How does an antibody grip a surface where exposed tryptophan, methionine and phenylalanine lie among charged side chains and glycine-bearing loops? It must cover the greasy patches without stranding a charge or a backbone polar group away from water. That is the problem posed by this site on a DUF2188 domain-containing protein from Cupriavidus.

The target sequence: MIMTSRNIHVMPDHDRGWAVTVEGPNGATVLFPTEAEAIAAGTDAAKQDGVELFIHDRDGWIRERNSFEPVKHCQS

The starting antibody Fv: VH: EVQLVQSGAEVKKPGASVKVSCEASGYTSPDHVINWVRQATGQGPEWMGWMLLYFSLQGYAQKFQGRVTLTGDTSISTAYMELSSLRSEDTAVYYCARGGGRDDGISQFVLALWGRGTLVTVSS VL: DIVMTQSPSILSASVGDRVTITCRASQTINSYLAWYQQKPAEAPKLLIYKASSLHSGVPSRFSGSGSGTEFTLTISSLQPDDFGIYYCQQYYSTSSNFGQGTKVEIK

Numbering is sequential along each chain, not by an antibody scheme. Binder residues are marked heavy-chain or light-chain, and all others are the target's. Every structure and change in binding here is computed, not measured. The starting design is the first running best.

Heavy-chain S107, in CDR-H3, rests against the target's D59. True or false: with S107->Y, the binder is predicted to bind less well than the running best?

True, and the mutant is dropped. No reliable pose emerges, so the cause is uncertain, but a tyrosine ring may be too large for this spot.

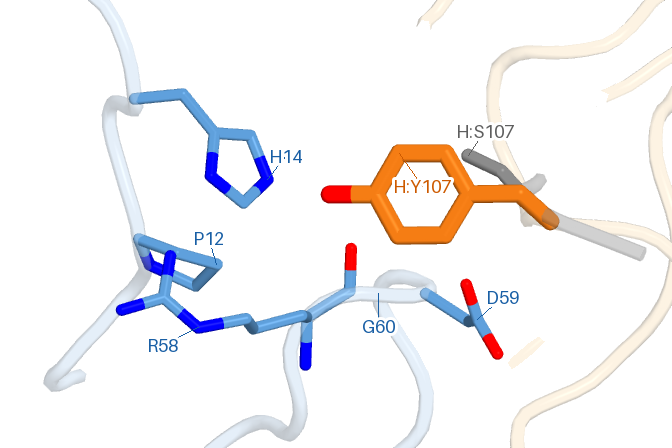
Heavy-chain S107->Y, overlaid on the earlier pose near R58, D59 and G60, with the old side chain gray, the new one orange and target residues blue. Each close-up shows one of several predicted models, with close polar atoms joined by dashes; the description keeps to bonds found in a majority of the models.

Heavy-chain F109 has no lasting contact with the target. Can you tell me if F109->W compromises predicted binding?

It doesn't; it strengthens it, and becomes the running best. The tryptophan lies against D59 and G60 and hydrogen-bonds to the R58 backbone. Its larger ring, with an NH that phenylalanine lacks, probably reaches a loop that was out of range.

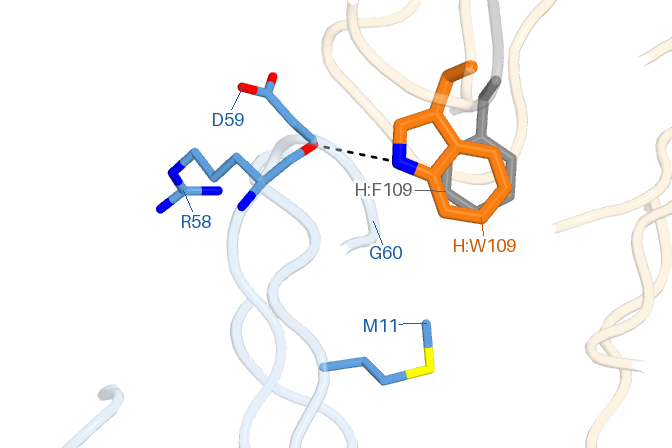
Heavy-chain F109->W beside R58, D59 and G60.

In CDR-H2, heavy-chain F55 covers H9, F54 and I62, while heavy-chain L57 contacts H9 and T21. Is the F55->S, L57->K mutant worth synthesizing for tighter binding?

No, it is predicted to bind far worse, and has no dependable pose. Trading both hydrophobic side chains for polar ones plausibly leaves the target's strands uncovered.

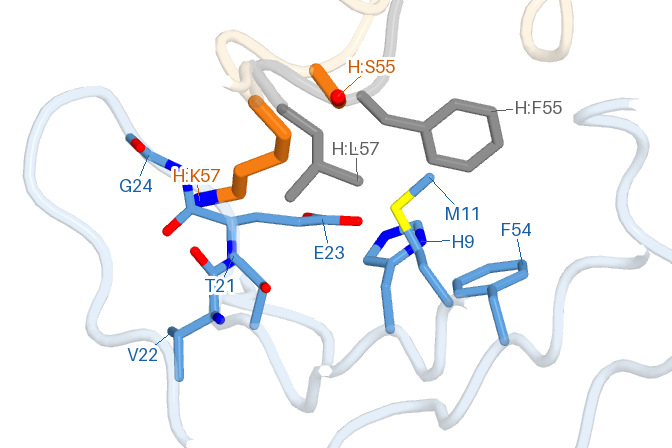
Heavy-chain F55->S and L57->K, overlaid on the earlier pose near H9, T21 and F54.

Now heavy-chain F55->I and L57->I alter those same strand contacts, along with heavy-chain L52->P, where leucine grazes H56. True or false: predicted binding falls?

True. The antibody docks differently, with heavy-chain I57 against V20 and A45, heavy-chain I55 grazing R6 and heavy-chain P52 grazing V30. Hydrophobicity alone seems insufficient, though the proline could also be reshaping the loop.

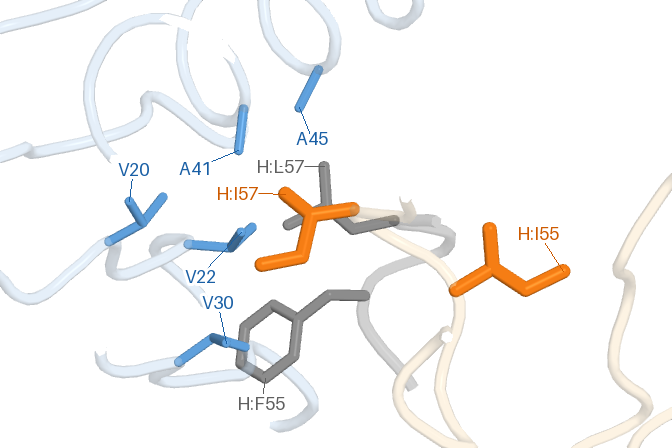
Heavy-chain L57->I and F55->I near V20, V30 and A45, with the old binder overlaid on the new pose.

Heavy-chain Q108 hydrogen-bonds to the backbones of D59 and G60 and lies against G60 and W61. Heavy-chain L52 skims H56, and light-chain Y92 skims H14 and D15. Do heavy-chain Q108->R and L52->T with light-chain Y92->L compromise binding?

Yes, in the prediction they do. The arginine keeps glutamine's contacts and adds a hydrogen bond to H56, the threonine makes no stable contact, and the leucine just reaches R58. However, heavy-chain W109 loses its bond to R58, and heavy-chain L57 shifts from T21 to E23. These rearrangements may outweigh the new bond.

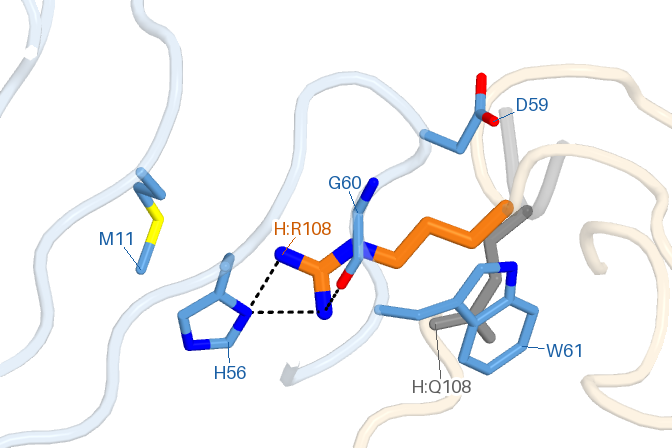
Heavy-chain Q108->R with H56, D59, G60 and W61.

Would it be worth making heavy-chain F55->T, at the ring covering H9, F54 and I62, together with light-chain Y32->E, where tyrosine brushes R58?

No, binding is expected to be worse. The threonine only skims H9 and E23, and the glutamate skims H14 instead of pairing with R58. Heavy-chain Q58 and W109 lose their hydrogen bonds to the target's backbone. Loss of the phenylalanine is a likely contributor, though it is never tested alone.

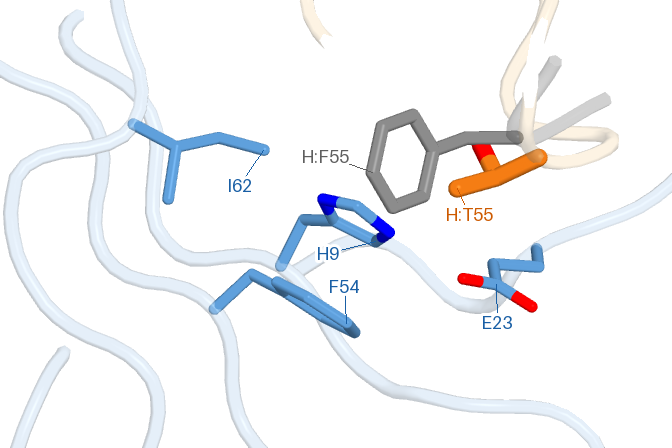
Heavy-chain F55->T near H9, E23, F54 and I62.

Heavy-chain Q108 and W109 together hold the loop from R58 to W61. True or false: with Q108->F and W109->S, the modelled binder no longer binds as well?

True, by a wide margin, and no trustworthy pose is found. Serine probably cannot replace the tryptophan's broad surface, and a rigid ring next door may fit poorly.

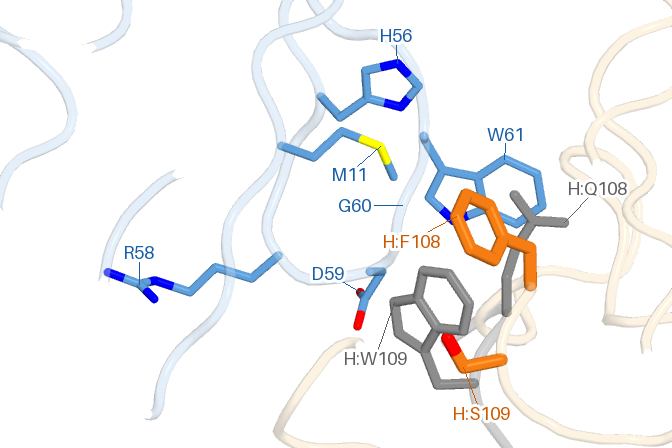
Heavy-chain Q108->F and W109->S beside R58, D59, G60 and W61.

Heavy-chain S56 makes a backbone-to-backbone hydrogen bond with G24, and light-chain T94 hydrogen-bonds to D13. Is binding compromised by heavy-chain S56->V with light-chain T94->L?

No, it is predicted to strengthen, and both enter the running best. The valine retains the backbone bond and also presses on G24. The leucine lies against D13 and bonds to it through its own backbone. Each seems to add nonpolar contact while preserving a polar link, though their shares cannot be separated.

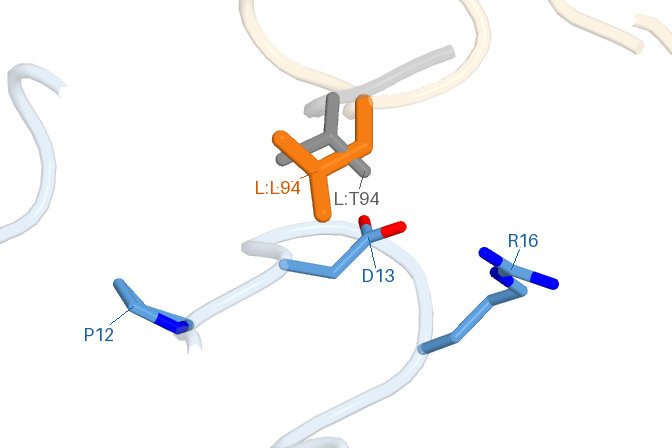
Light-chain T94->L with P12, D13 and R16.

Heavy-chain D31, in CDR-H1, touches W61 and I62 and hydrogen-bonds to the I62 backbone, while heavy-chain S107 touches D59. Is D31->I with S107->N worth synthesizing?

No, computed binding is far worse, with no settled pose. Isoleucine cannot form aspartate's side-chain hydrogen bonds, and asparagine may crowd D59. Either could be responsible.

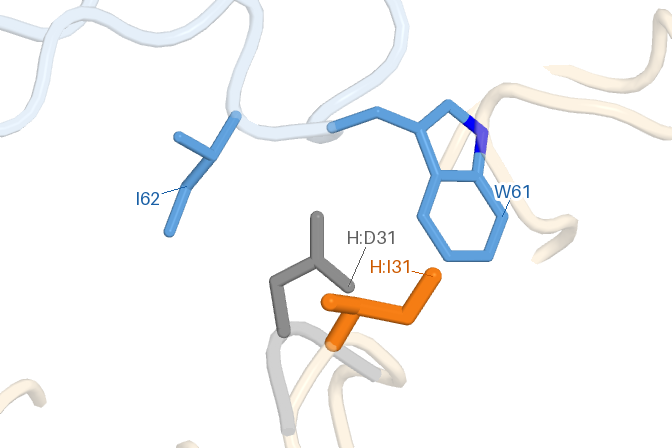
Heavy-chain D31->I, overlaid on the earlier pose beside W61 and I62.

Like heavy-chain D31, heavy-chain R102 contacts W61 and bonds to the I62 backbone. True or false: D31->Y with R102->M weakens predicted binding?

True, severely, and again the pose is unresolved. Although both newcomers could in principle suit a tryptophan, this exposed edge may prefer the original charged pair.

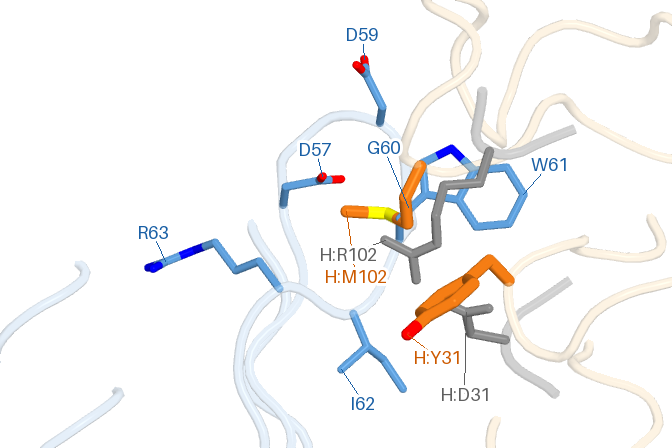
Heavy-chain D31->Y and R102->M, overlaid on the earlier pose around W61, I62 and R63.

Heavy-chain Q108 lies along D59, G60 and W61, bonding to their stretch of backbone, while heavy-chain I106 grazes W61 and heavy-chain L52 grazes H56. Can you tell me if Q108->A, I106->L and L52->N compromise binding?

They don't; the model favors them, and all three join the running best. The alanine keeps the backbone bond to D59 and the contact with W61, the leucine's backbone bonds to W61, and the asparagine has no regular partner. Heavy-chain S107 gains a bond to the D59 backbone, although heavy-chain D31 lets go of I62 and heavy-chain H32 of W61. A smaller residue at heavy-chain 108 may let the backbones fit together better, but no substitution can take sole credit.

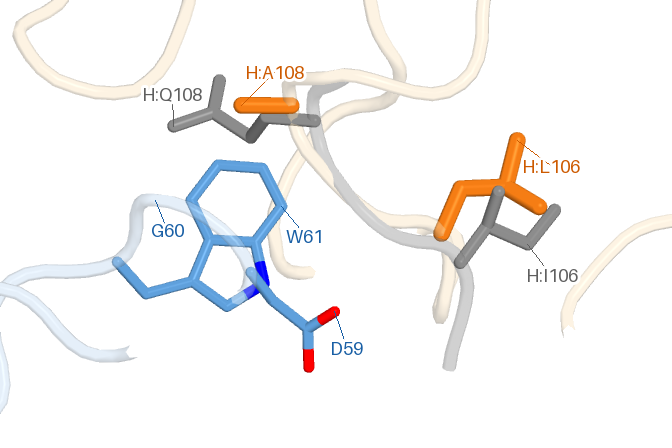
Heavy-chain Q108->A and I106->L with D59, G60 and W61.

Heavy-chain W109 bonds to the R58 backbone and covers D59 and G60. Light-chain S93 bonds to the H14 backbone and touches H14 and D15. Is heavy-chain W109->N with light-chain S93->G worth making?

No, it is predicted to bind far worse. The asparagine finds no stable contact, the glycine only brushes nearby residues, and light-chain L94 loses its backbone bond with D13. The grip on two target loops apparently loosens at once.

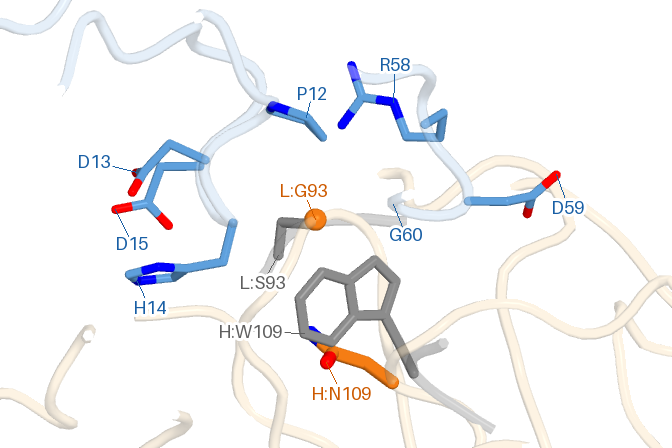
Light-chain S93->G and heavy-chain W109->N near H14, D15, R58 and D59.

Heavy-chain G100 makes only glancing contact with W61. True or false: G100->S lowers predicted binding?

False; it is expected to bind about as well, and the running best stays. The serine does not engage the target, which suggests a peripheral position.

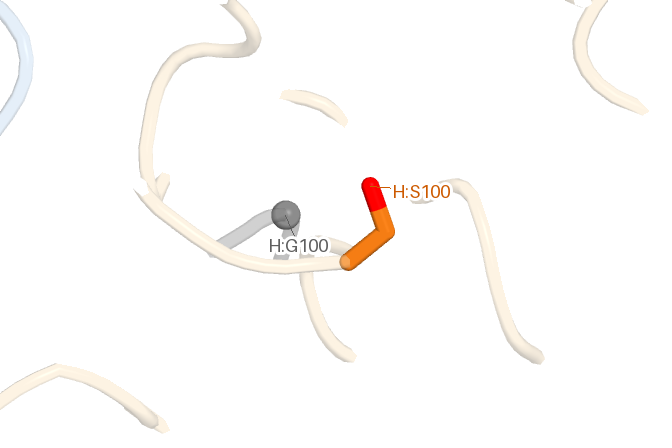
Heavy-chain G100->S, with no target residue near enough to draw.

Heavy-chain S107 touches D59 and bonds to its backbone, and light-chain Q27 leans on R16. Does heavy-chain S107->H with light-chain Q27->D compromise binding?

Yes, greatly, according to the model. The histidine bonds to the R58 and D59 backbones, and light-chain K50 gains a salt bridge with D59, but heavy-chain W109 loses its hold on R58 and D59. The new aspartate sits close to the negative D15. Crowding and charge repulsion may both contribute.

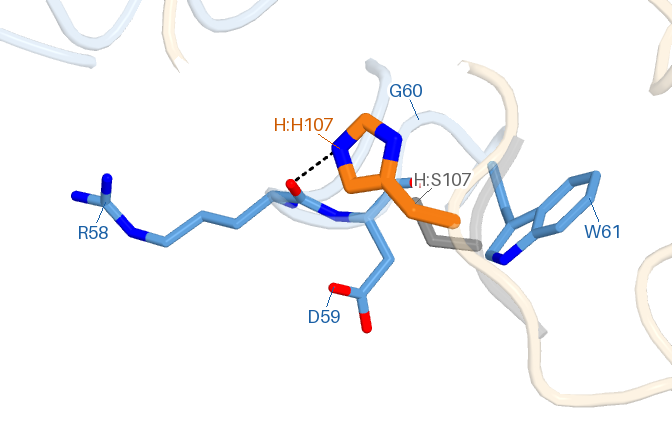
Heavy-chain S107->H beside R58, D59 and G60.

With light-chain Q27 against R16 and light-chain Y91 just reaching D59, is the Q27->N, Y91->H mutant worth synthesizing?

Yes, it is predicted to bind better, and becomes the running best. The asparagine stays against R16 and the histidine brushes R58. The gains appear elsewhere: light-chain K50 forms a salt bridge with D59, light-chain S95 bonds to the H14 backbone, and light-chain D1 is no longer close to the like-charged D15. A resettled light chain may explain the improvement, which comes despite heavy-chain W109 losing its bond to R58.

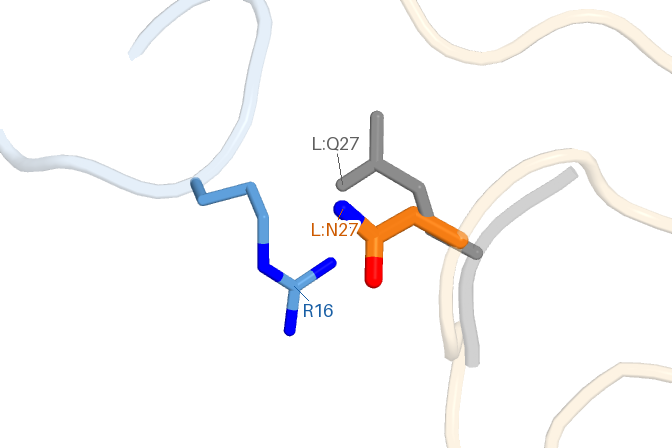
Light-chain Q27->N next to R16.

Heavy-chain D31 now touches only W61, and light-chain N27 touches R16. True or false: heavy-chain D31->I with light-chain N27->E reduces predicted binding?

True, sharply. The glutamate forms a salt bridge with R16, but the isoleucine has no steady partner, light-chain L94 and S95 lose their bonds to the backbones of D13 and H14, and light-chain D1 again approaches D15. A salt bridge seemingly cannot pay for these losses.

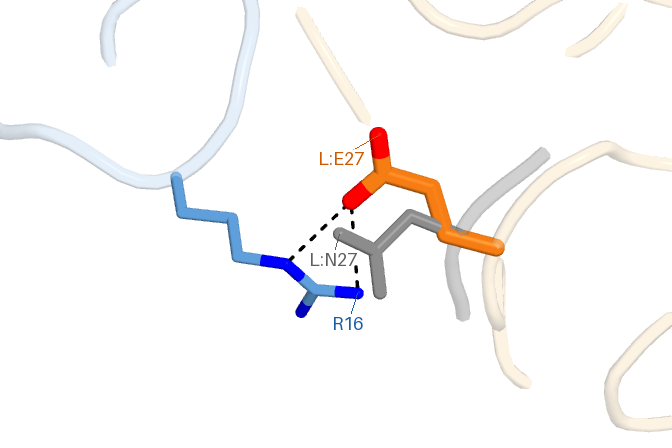
Light-chain N27->E next to R16.

Heavy-chain G101 skims W61, and heavy-chain S107 bonds to the D59 backbone. Can you tell me if G101->N with S107->A compromises binding?

No, predicted binding is essentially intact, and the running best is unchanged. The asparagine still skims W61, while the alanine touches D59 without the hydrogen bond. Heavy-chain W109 regains its bond to R58, and heavy-chain L57 reaches M11. Small size may matter more than a hydroxyl at heavy-chain 107.

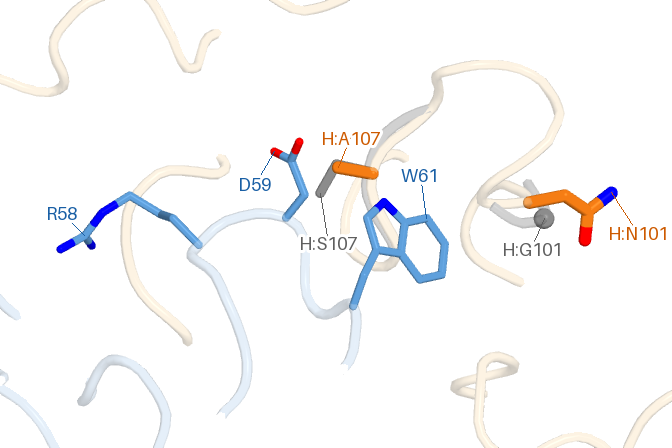
Heavy-chain S107->A and G101->N near R58, D59 and W61.

The best design overall carries heavy-chain L52->N, S56->V, I106->L, Q108->A and F109->W, plus light-chain Q27->N, Y91->H and T94->L. It is predicted to bind far better than the start, with a confidently modelled interface.

Its sequence: VH: EVQLVQSGAEVKKPGASVKVSCEASGYTSPDHVINWVRQATGQGPEWMGWMNLYFVLQGYAQKFQGRVTLTGDTSISTAYMELSSLRSEDTAVYYCARGGGRDDGLSAWVLALWGRGTLVTVSS VL: DIVMTQSPSILSASVGDRVTITCRASNTINSYLAWYQQKPAEAPKLLIYKASSLHSGVPSRFSGSGSGTEFTLTISSLQPDDFGIYYCQQHYSLSSNFGQGTKVEIK

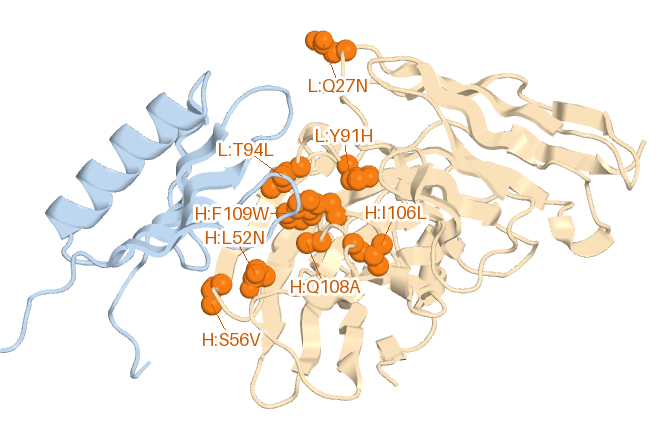
The final complex, with the target pale blue, the binder pale orange and side chains that differ from the start as orange spheres.

What, then, does this target want? Along R58 to W61, the predictions favor backbone hydrogen bonds from heavy-chain 106 to 108, small side chains at 107 and 108, and tryptophan at 109, with heavy-chain D31 and R102 kept beside W61. On the strands, they favor the hydrophobic cover of heavy-chain W50, F55 and L57, with heavy-chain V56 and Q58 bonding to the G24 backbone. Light-chain S93, L94 and S95 hold the loop around D13 and H14, neutral light-chain N27 meets R16, and light-chain K50 pairs with D59.

The predictions argue against bulk at heavy-chain 107, shrinking heavy-chain F55 or W109, hydrophobic replacements for heavy-chain D31, and an acid at light-chain 27, near D15. Most of these lessons are inferred from combined substitutions. Throughout, a new hydrogen bond or salt bridge is no guarantee of better predicted binding when other contacts give way.